Mutating a minibinder against a YceI family protein

The starting design was a helical minibinder of 94 residues, set against a YceI family protein from Bdellovibrionota. All structures and effects described here are computed predictions that no experiment has verified.

Target sequence: MKLFVALSFALISSFALAESKVTLFVTLSPAGSFQAVSKKVKGNLVKQGDNFTADKITVSIESFNTGIDLRDEHTWKHMNSSKHPKATLTDLKAQGGKATAMLEVNGEKRPVNITYTTKNDEVVAKFSVKASDFKMAKAEYLGVGVEDTINVETILPYKAK

Starting binder sequence: SREEFKKIVSKLSEEEKKQVVLQFKQIVSEAALNVIFVEDKELVKPLEKLVKRAKELMKQENIDLVEALEIIEEMEENIEKVFKSEKEKKKKNQ

Computed backbone of the complex, before any changes:
Amino acid sequence: MKLFVALSFALISSFALAESKVTLFVTLSPAGSFQAVSKKVKGNLVKQGDNFTADKITVSIESFNTGIDLRDEHTWKHMNSSKHPKATLTDLKAQGGKATAMLEVNGEKRPVNITYTTKNDEVVAKFSVKASDFKMAKAEYLGVGVEDTINVETILPYKAK
Amino acid sequence: SREEFKKIVSKLSEEEKKQVVLQFKQIVSEAALNVIFVEDKELVKPLEKLVKRAKELMKQENIDLVEALEIIEEMEENIEKVFKSEKEKKKKNQ
């Protein structure tokens, strides 16, 4: 009410990205699935004309949560988070709903092809990776376990320039 | 029991039979994840045997649903034992 005294002199800021999210869609064989979600994506995405640019986009591997604490720990360990704690996207070239970039996970750097749309000052980007391309052993026992293809969805705010 | 599962299966619709097969496959995946990731390998030995048994069953053109229900029951019991054991270890380490 009347007690909101003028101590709001702090918010000149840096442009915290309003909300960001990366979702990994993991499929199990012979059946089942789960999601790993992080809301701690770092990177400044800038739109200029029909193009998007960013210097580097990162996410901490240990920021992904699967909804089950034990599964979180197994996922982080499987992604070798102790030696390679971040996934990193560089060399982003994005125009017209299609993009390319270099993704580094577990010390392995691979190109990715991304499709994206824009809504309400956010980009929704999708791509797929094969865990084996990043030297992660397929998590399987007798052919049962995690399928190699992981689908990725990323939601990032952007700034117009 | 096997006799109770026989009675259950005799009453399932075709759609319900498909759901049993789906649930069977889902729990087999969960059992395998425990075998892969749980460090206490003695604790997961029953699940290893159940995954092998399940793989043999999945070779059938028409999966024996009574056997599938038996495997589901045994896997649920053993996954619960693993979960309780891992939860207790986390309490000791706190």

The binder's second helix lay along the target's Leu28 to Ala31 stretch and its loop from Ala139 to Val144. The third helix also met that loop, while the fourth reached the target's helical Leu70 and Glu73. Each new design was made by mutating the incumbent, the best binder so far, and was compared with it.

The A32V/I36N/E39K design was predicted to bind far more weakly than the incumbent, and it had no reliable placement on the target. Binder Ala32 had rested against target Val144, Ile36 had covered target Ala139, Glu140 and Tyr141, and the loop residue Glu39 had formed a salt bridge with target Lys77. Added bulk, a polar amide in a nonpolar contact and a reversed charge could each have contributed.

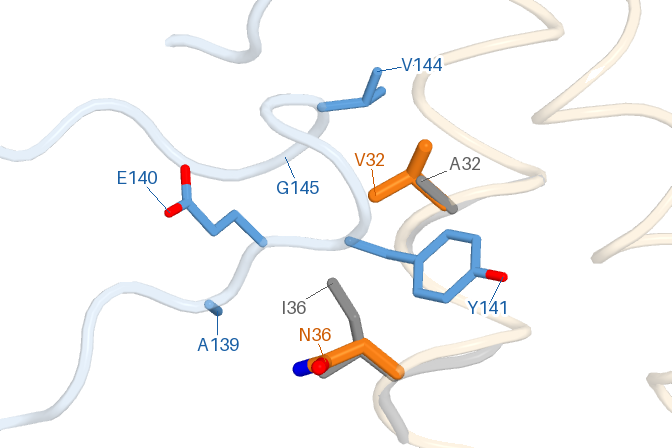
I36N and A32V laid onto the earlier pose near target Ala139 to Tyr141 and Val144, with old side chains gray, new ones orange and target residues blue. These views use one predicted model apiece and draw its polar contacts as dashes; only those that persist from model to model count as bonds in the text.

Once L22P was in the sequence, predicted affinity was lower. Leucine and proline both only grazed target Ala31, but binder Gln26, a turn further along the second helix, lost its contact with that alanine. Proline cannot donate a backbone hydrogen bond, so it may have distorted the helix.

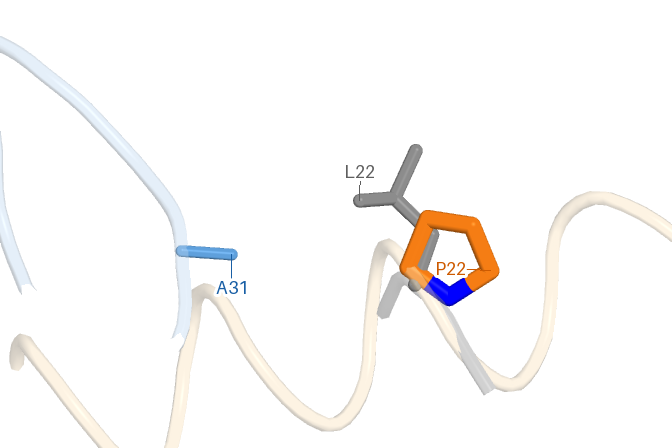
L22P beside target Ala31.

Q26E/I36V improved the modelled affinity, and this design became the incumbent. Binder Glu26 met target Ala31 as glutamine had, and the smaller Val36 still reached target Ala139, Glu140 and Tyr141. These unchanged contacts did not explain the gain, and neither mutation was tried alone.

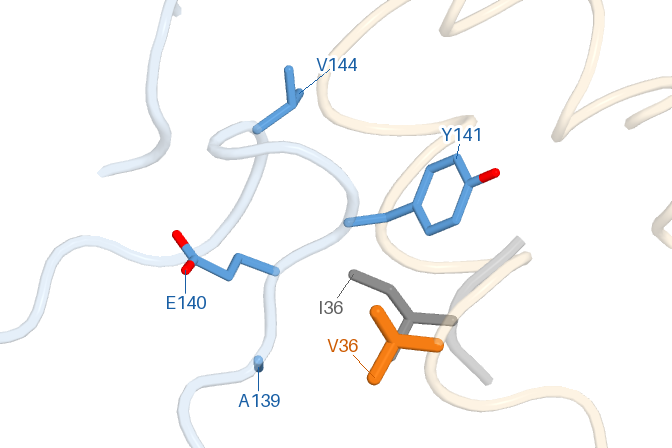
I36V with target Ala139, Glu140, Tyr141 and Val144.

The binder carrying L22A/S29G/F37V fell far short of the incumbent in predicted binding and found no dependable pose. Binder Leu22 had been peripheral, but Ser29 had touched target Leu28 and hydrogen-bonded to the backbone of target Ser29 and Ala31. Binder Phe37 had lain against target His74, His78 and Ala139. Glycine has no hydroxyl and valine lacks the reach of an aromatic ring, so both were plausible causes.

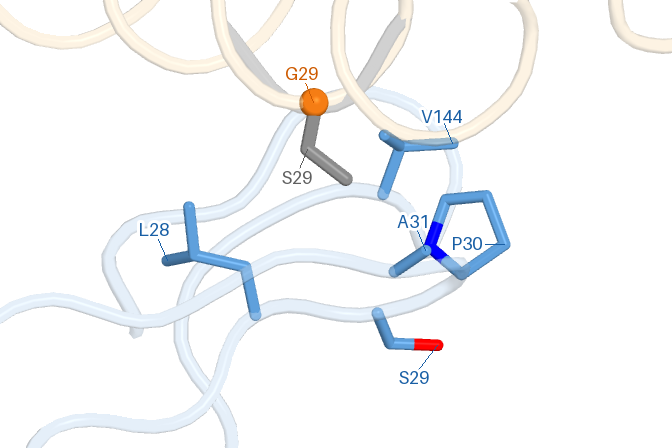
S29G laid onto the earlier pose, with target Leu28 to Ala31 and Val144.

The E26L/E39D design was expected to bind about as well as the incumbent, which stayed in place. Binder Leu26 kept the contact with target Ala31, and Asp39 kept the salt bridge to target Lys77. This suggested that position 26 did not require a charge and that a shorter acid could serve at 39.

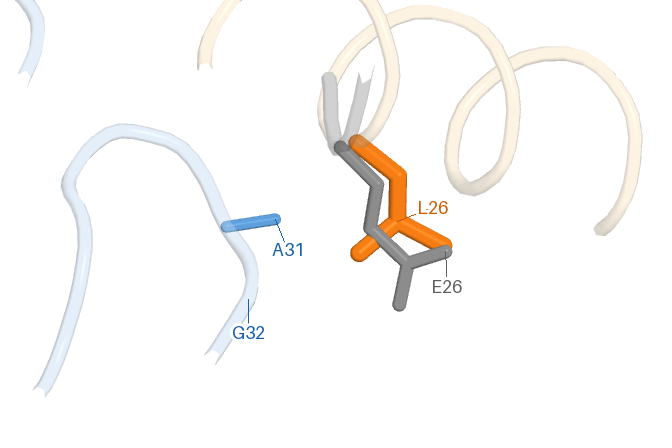
E26L next to target Ala31 and Gly32.

With K25W/K55R/E86L in the sequence, computed affinity was much lower and the binder's position became uncertain. Binder Lys25 had leaned on target Pro30, and Glu86 on target Leu70. Lys55, in the third helix, had lain along target Leu142 and Val144 while hydrogen-bonding to the backbone of Leu142. Arginine keeps the charge but has a broader tip that might fit poorly there, although the three effects could not be separated.

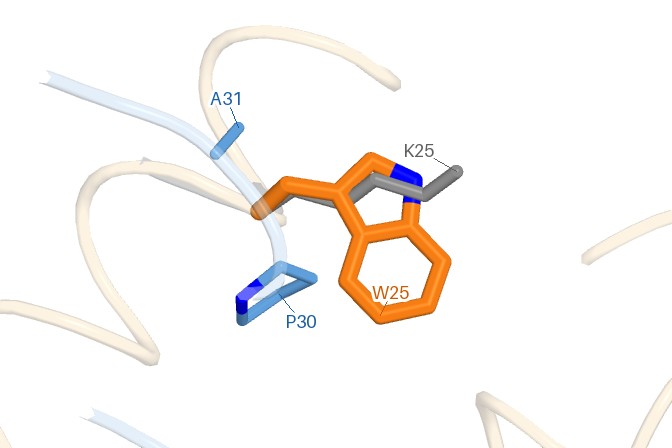
K25W laid onto the earlier pose by target Pro30 and Ala31.

V51Y sharply weakened the predicted affinity, leaving no convincing complex. Binder Val51, in the third helix, had sat against target Tyr141. Because this mutation stood alone, the loss belonged to it, most likely because a second large ring could not fit the space a valine had filled.

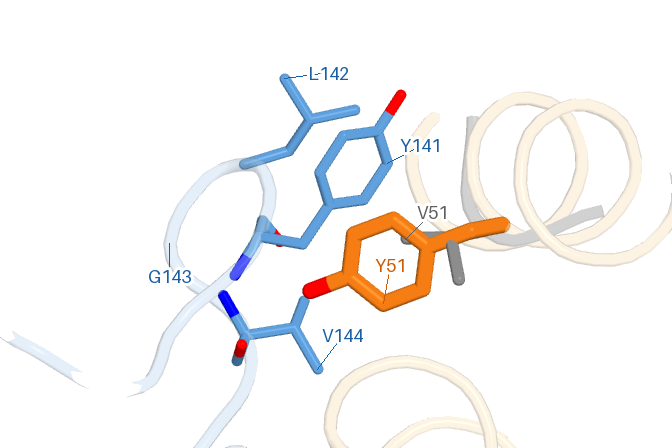
V51Y laid onto the earlier pose, facing target Tyr141 to Val144.

The binder bearing S29G/K55E/F83I greatly underperformed the incumbent in the prediction and did not settle on the target. Position 29 again lost its hydroxyl, and glutamate at 55 could not donate lysine's hydrogen bond to the backbone of target Leu142. Binder Phe83, in the fourth helix, had touched target Leu70, which isoleucine might not reach. Any of these could have mattered.

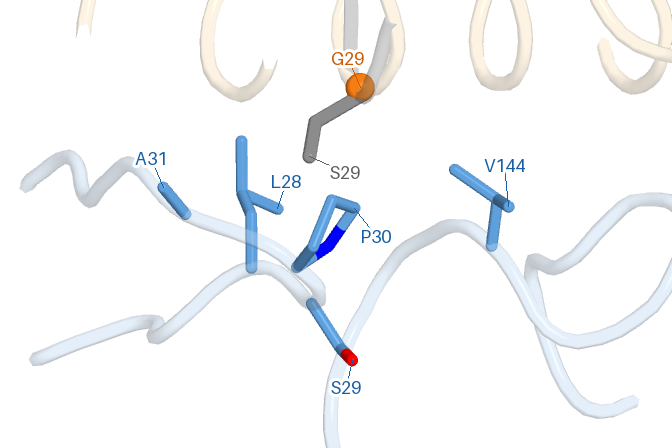
S29G placed on the earlier pose beside target Leu28, Ser29, Pro30 and Ala31.

The K25I/S29D/K90H design was predicted to bind much more weakly, with no trustworthy pose. Binder Lys25 had contacted target Pro30, and Lys90 had formed a salt bridge with target Glu73 that a shorter, mostly neutral histidine would struggle to keep. Aspartate at 29 brought a charge close to the target backbone and, unlike serine, normally cannot donate a hydrogen bond.

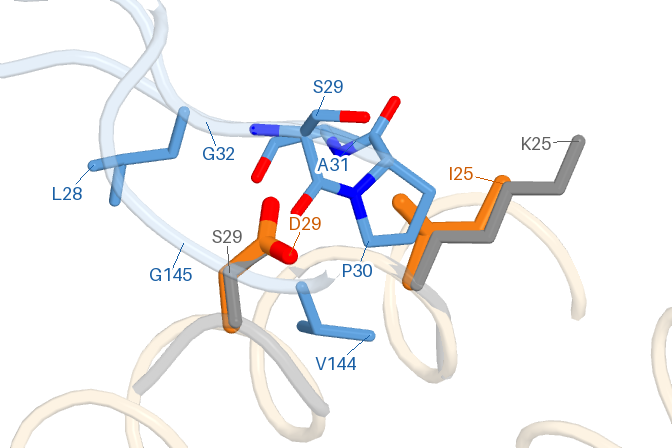
S29D and K25I laid onto the earlier pose, with target Leu28 to Gly32 and Val144.

Once V28I/A32I/F37T was introduced, modelled affinity dropped steeply and the binding mode was unresolved. Binder Val28 and Ala32 had both contacted target Val144, so enlarging them together may have held the helix away from the loop. Threonine also removed the ring that had met target His74, His78 and Ala139. As in earlier designs, changes at 32 and 37 came with others, leaving their separate costs unknown.

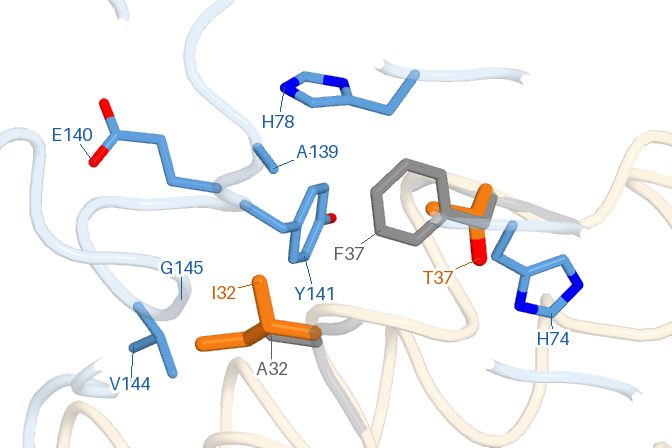
A32I and F37T laid onto the earlier pose near target His74, His78, Ala139 and Val144.

K25W/E26I/K90N greatly weakened the computed affinity, although the design still had a defined pose. Binder Trp25 kept target Pro30 and added Ala31, which Ile26 also touched. Asn90, however, only brushed target Glu73, and the salt bridge was gone. That loss was the most visible candidate, though it was not isolated, and the tryptophan's wider contact did not rescue the design.

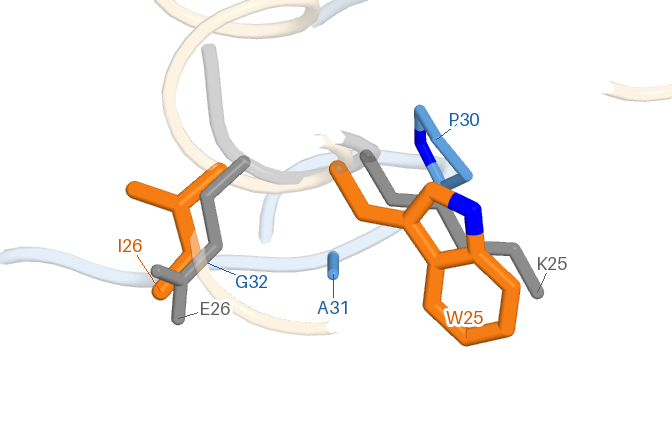
K25W and E26I with target Pro30, Ala31 and Gly32.

The binder carrying E39Y/K55W trailed the incumbent badly in predicted binding and could not be placed with confidence. Tyrosine removed the charge that had paired with target Lys77. Tryptophan put a rigid ring where a flexible lysine had run along target Leu142 and Val144 to hydrogen-bond with the backbone. Either change could have been responsible.

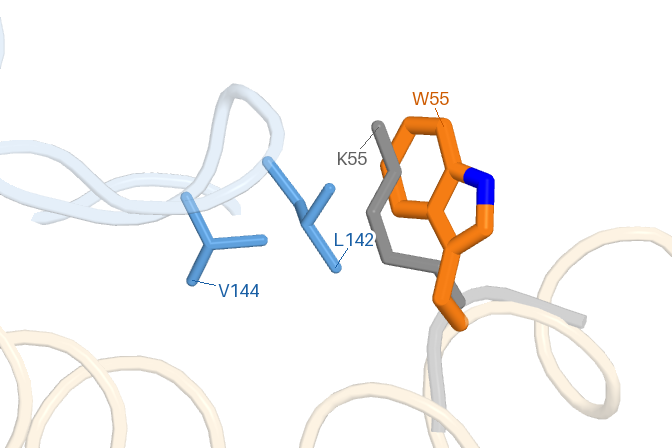
K55W beside target Leu142 and Val144.

The L33P/E39A design was expected to bind far more weakly than the incumbent, and no reliable pose emerged. Binder Leu33 had made a hydrophobic contact with target Leu28, and proline probably disrupted both that contact and the main binding helix. Alanine at 39 also gave up the acid facing target Lys77.

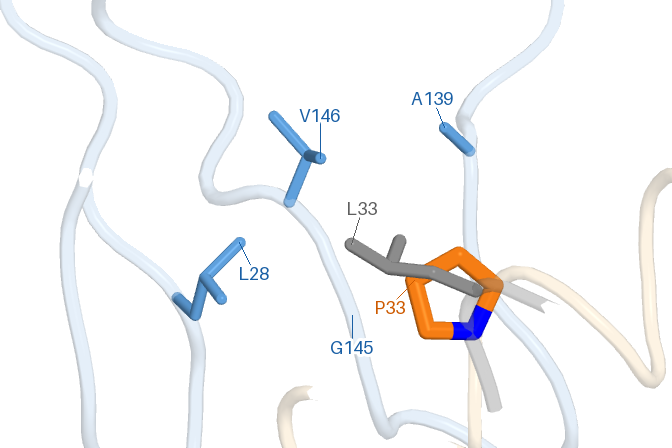
L33P laid onto the earlier pose, with target Leu28, Ala139 and Val146.

Once E48K was in the sequence, predicted affinity was higher, and the design became the incumbent. This third-helix position touched target Tyr141 both before and after, so the contacts alone did not explain the gain. A positive charge might suit the tyrosine ring or the neighbouring target Glu140, but no new salt bridge appeared.

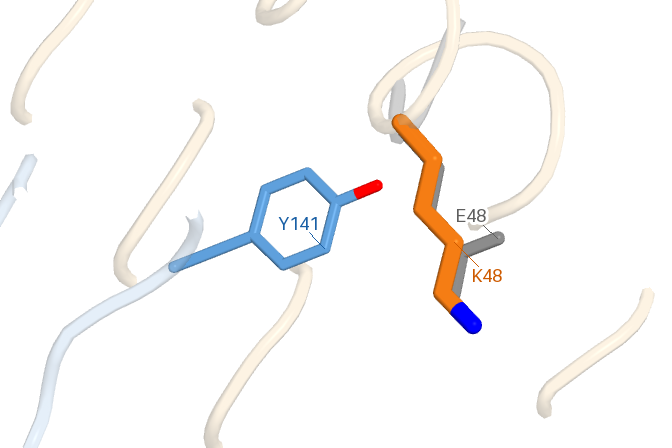
E48K against target Tyr141.

N34L/V36I/V51I improved the modelled affinity and was carried forward. Binder Asn34 had made no consistent target contact, whereas Leu34 lightly touched target Leu70. In the incumbent, Val36 had reached only target Ala139 and Glu140, and restoring isoleucine brought Tyr141 back into contact. Ile51 stayed against the same tyrosine. Slightly fuller nonpolar packing may have helped, but no single mutation could be credited, and valine at 36 had itself been part of an earlier gain.

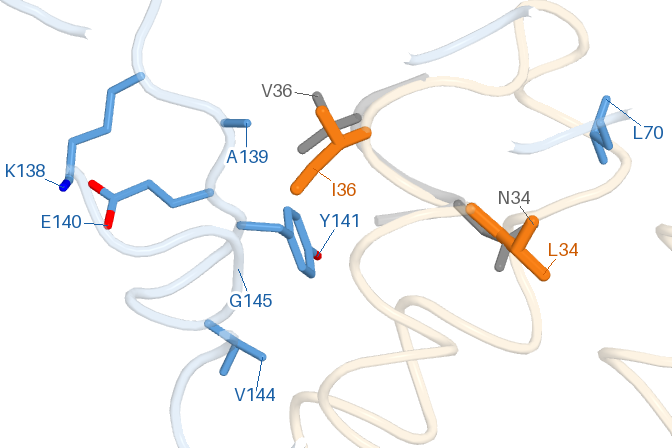
V36I and N34L with target Leu70 and Ala139 to Tyr141.

That design was the best overall, with a confidently modelled interface and far stronger predicted binding than the start. It carried Q26E/N34L/E48K/V51I, position 36 having returned to isoleucine.

Final binder sequence: SREEFKKIVSKLSEEEKKQVVLQFKEIVSEAALLVIFVEDKELVKPLKKLIKRAKELMKQENIDLVEALEIIEEMEENIEKVFKSEKEKKKKNQ

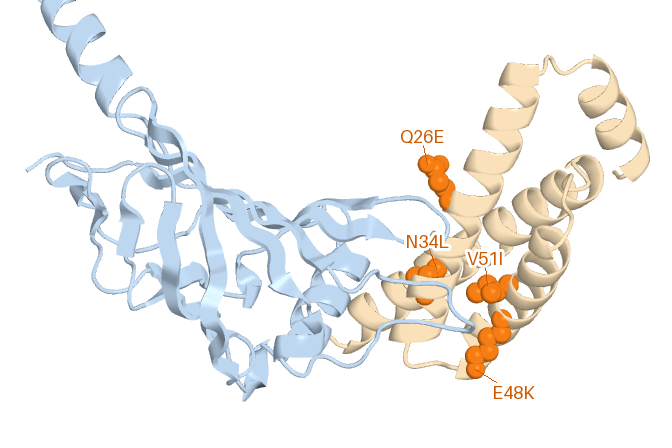
The whole final complex, with the target pale blue, the binder pale orange and side chains that differ from the start as orange spheres.

For this target, the predictions favored a close nonpolar fit around its Ala139 to Val144 loop. On the binder, that meant Val28 and a small Ala32 against target Val144, with Val35, isoleucine or valine at 36, and a similarly compact residue at 51 around target Tyr141. Lysine was preferred to glutamate at 48. The better designs also kept Leu33 against target Leu28, Phe37 against the target's two histidines, and Phe83 near target Leu70.

They retained polar anchors too: binder Ser29 and Lys55 for hydrogen bonds to the target backbone, an acid at 39 for target Lys77, and Lys90 for target Glu73. Position 26 appeared more permissive. The predictions argued most directly against tyrosine at 51 and proline in the second helix. With less certainty, since those mutations came in groups, they also disfavored enlarging position 32, shrinking 37, placing a polar residue at 36 or removing the polar anchors.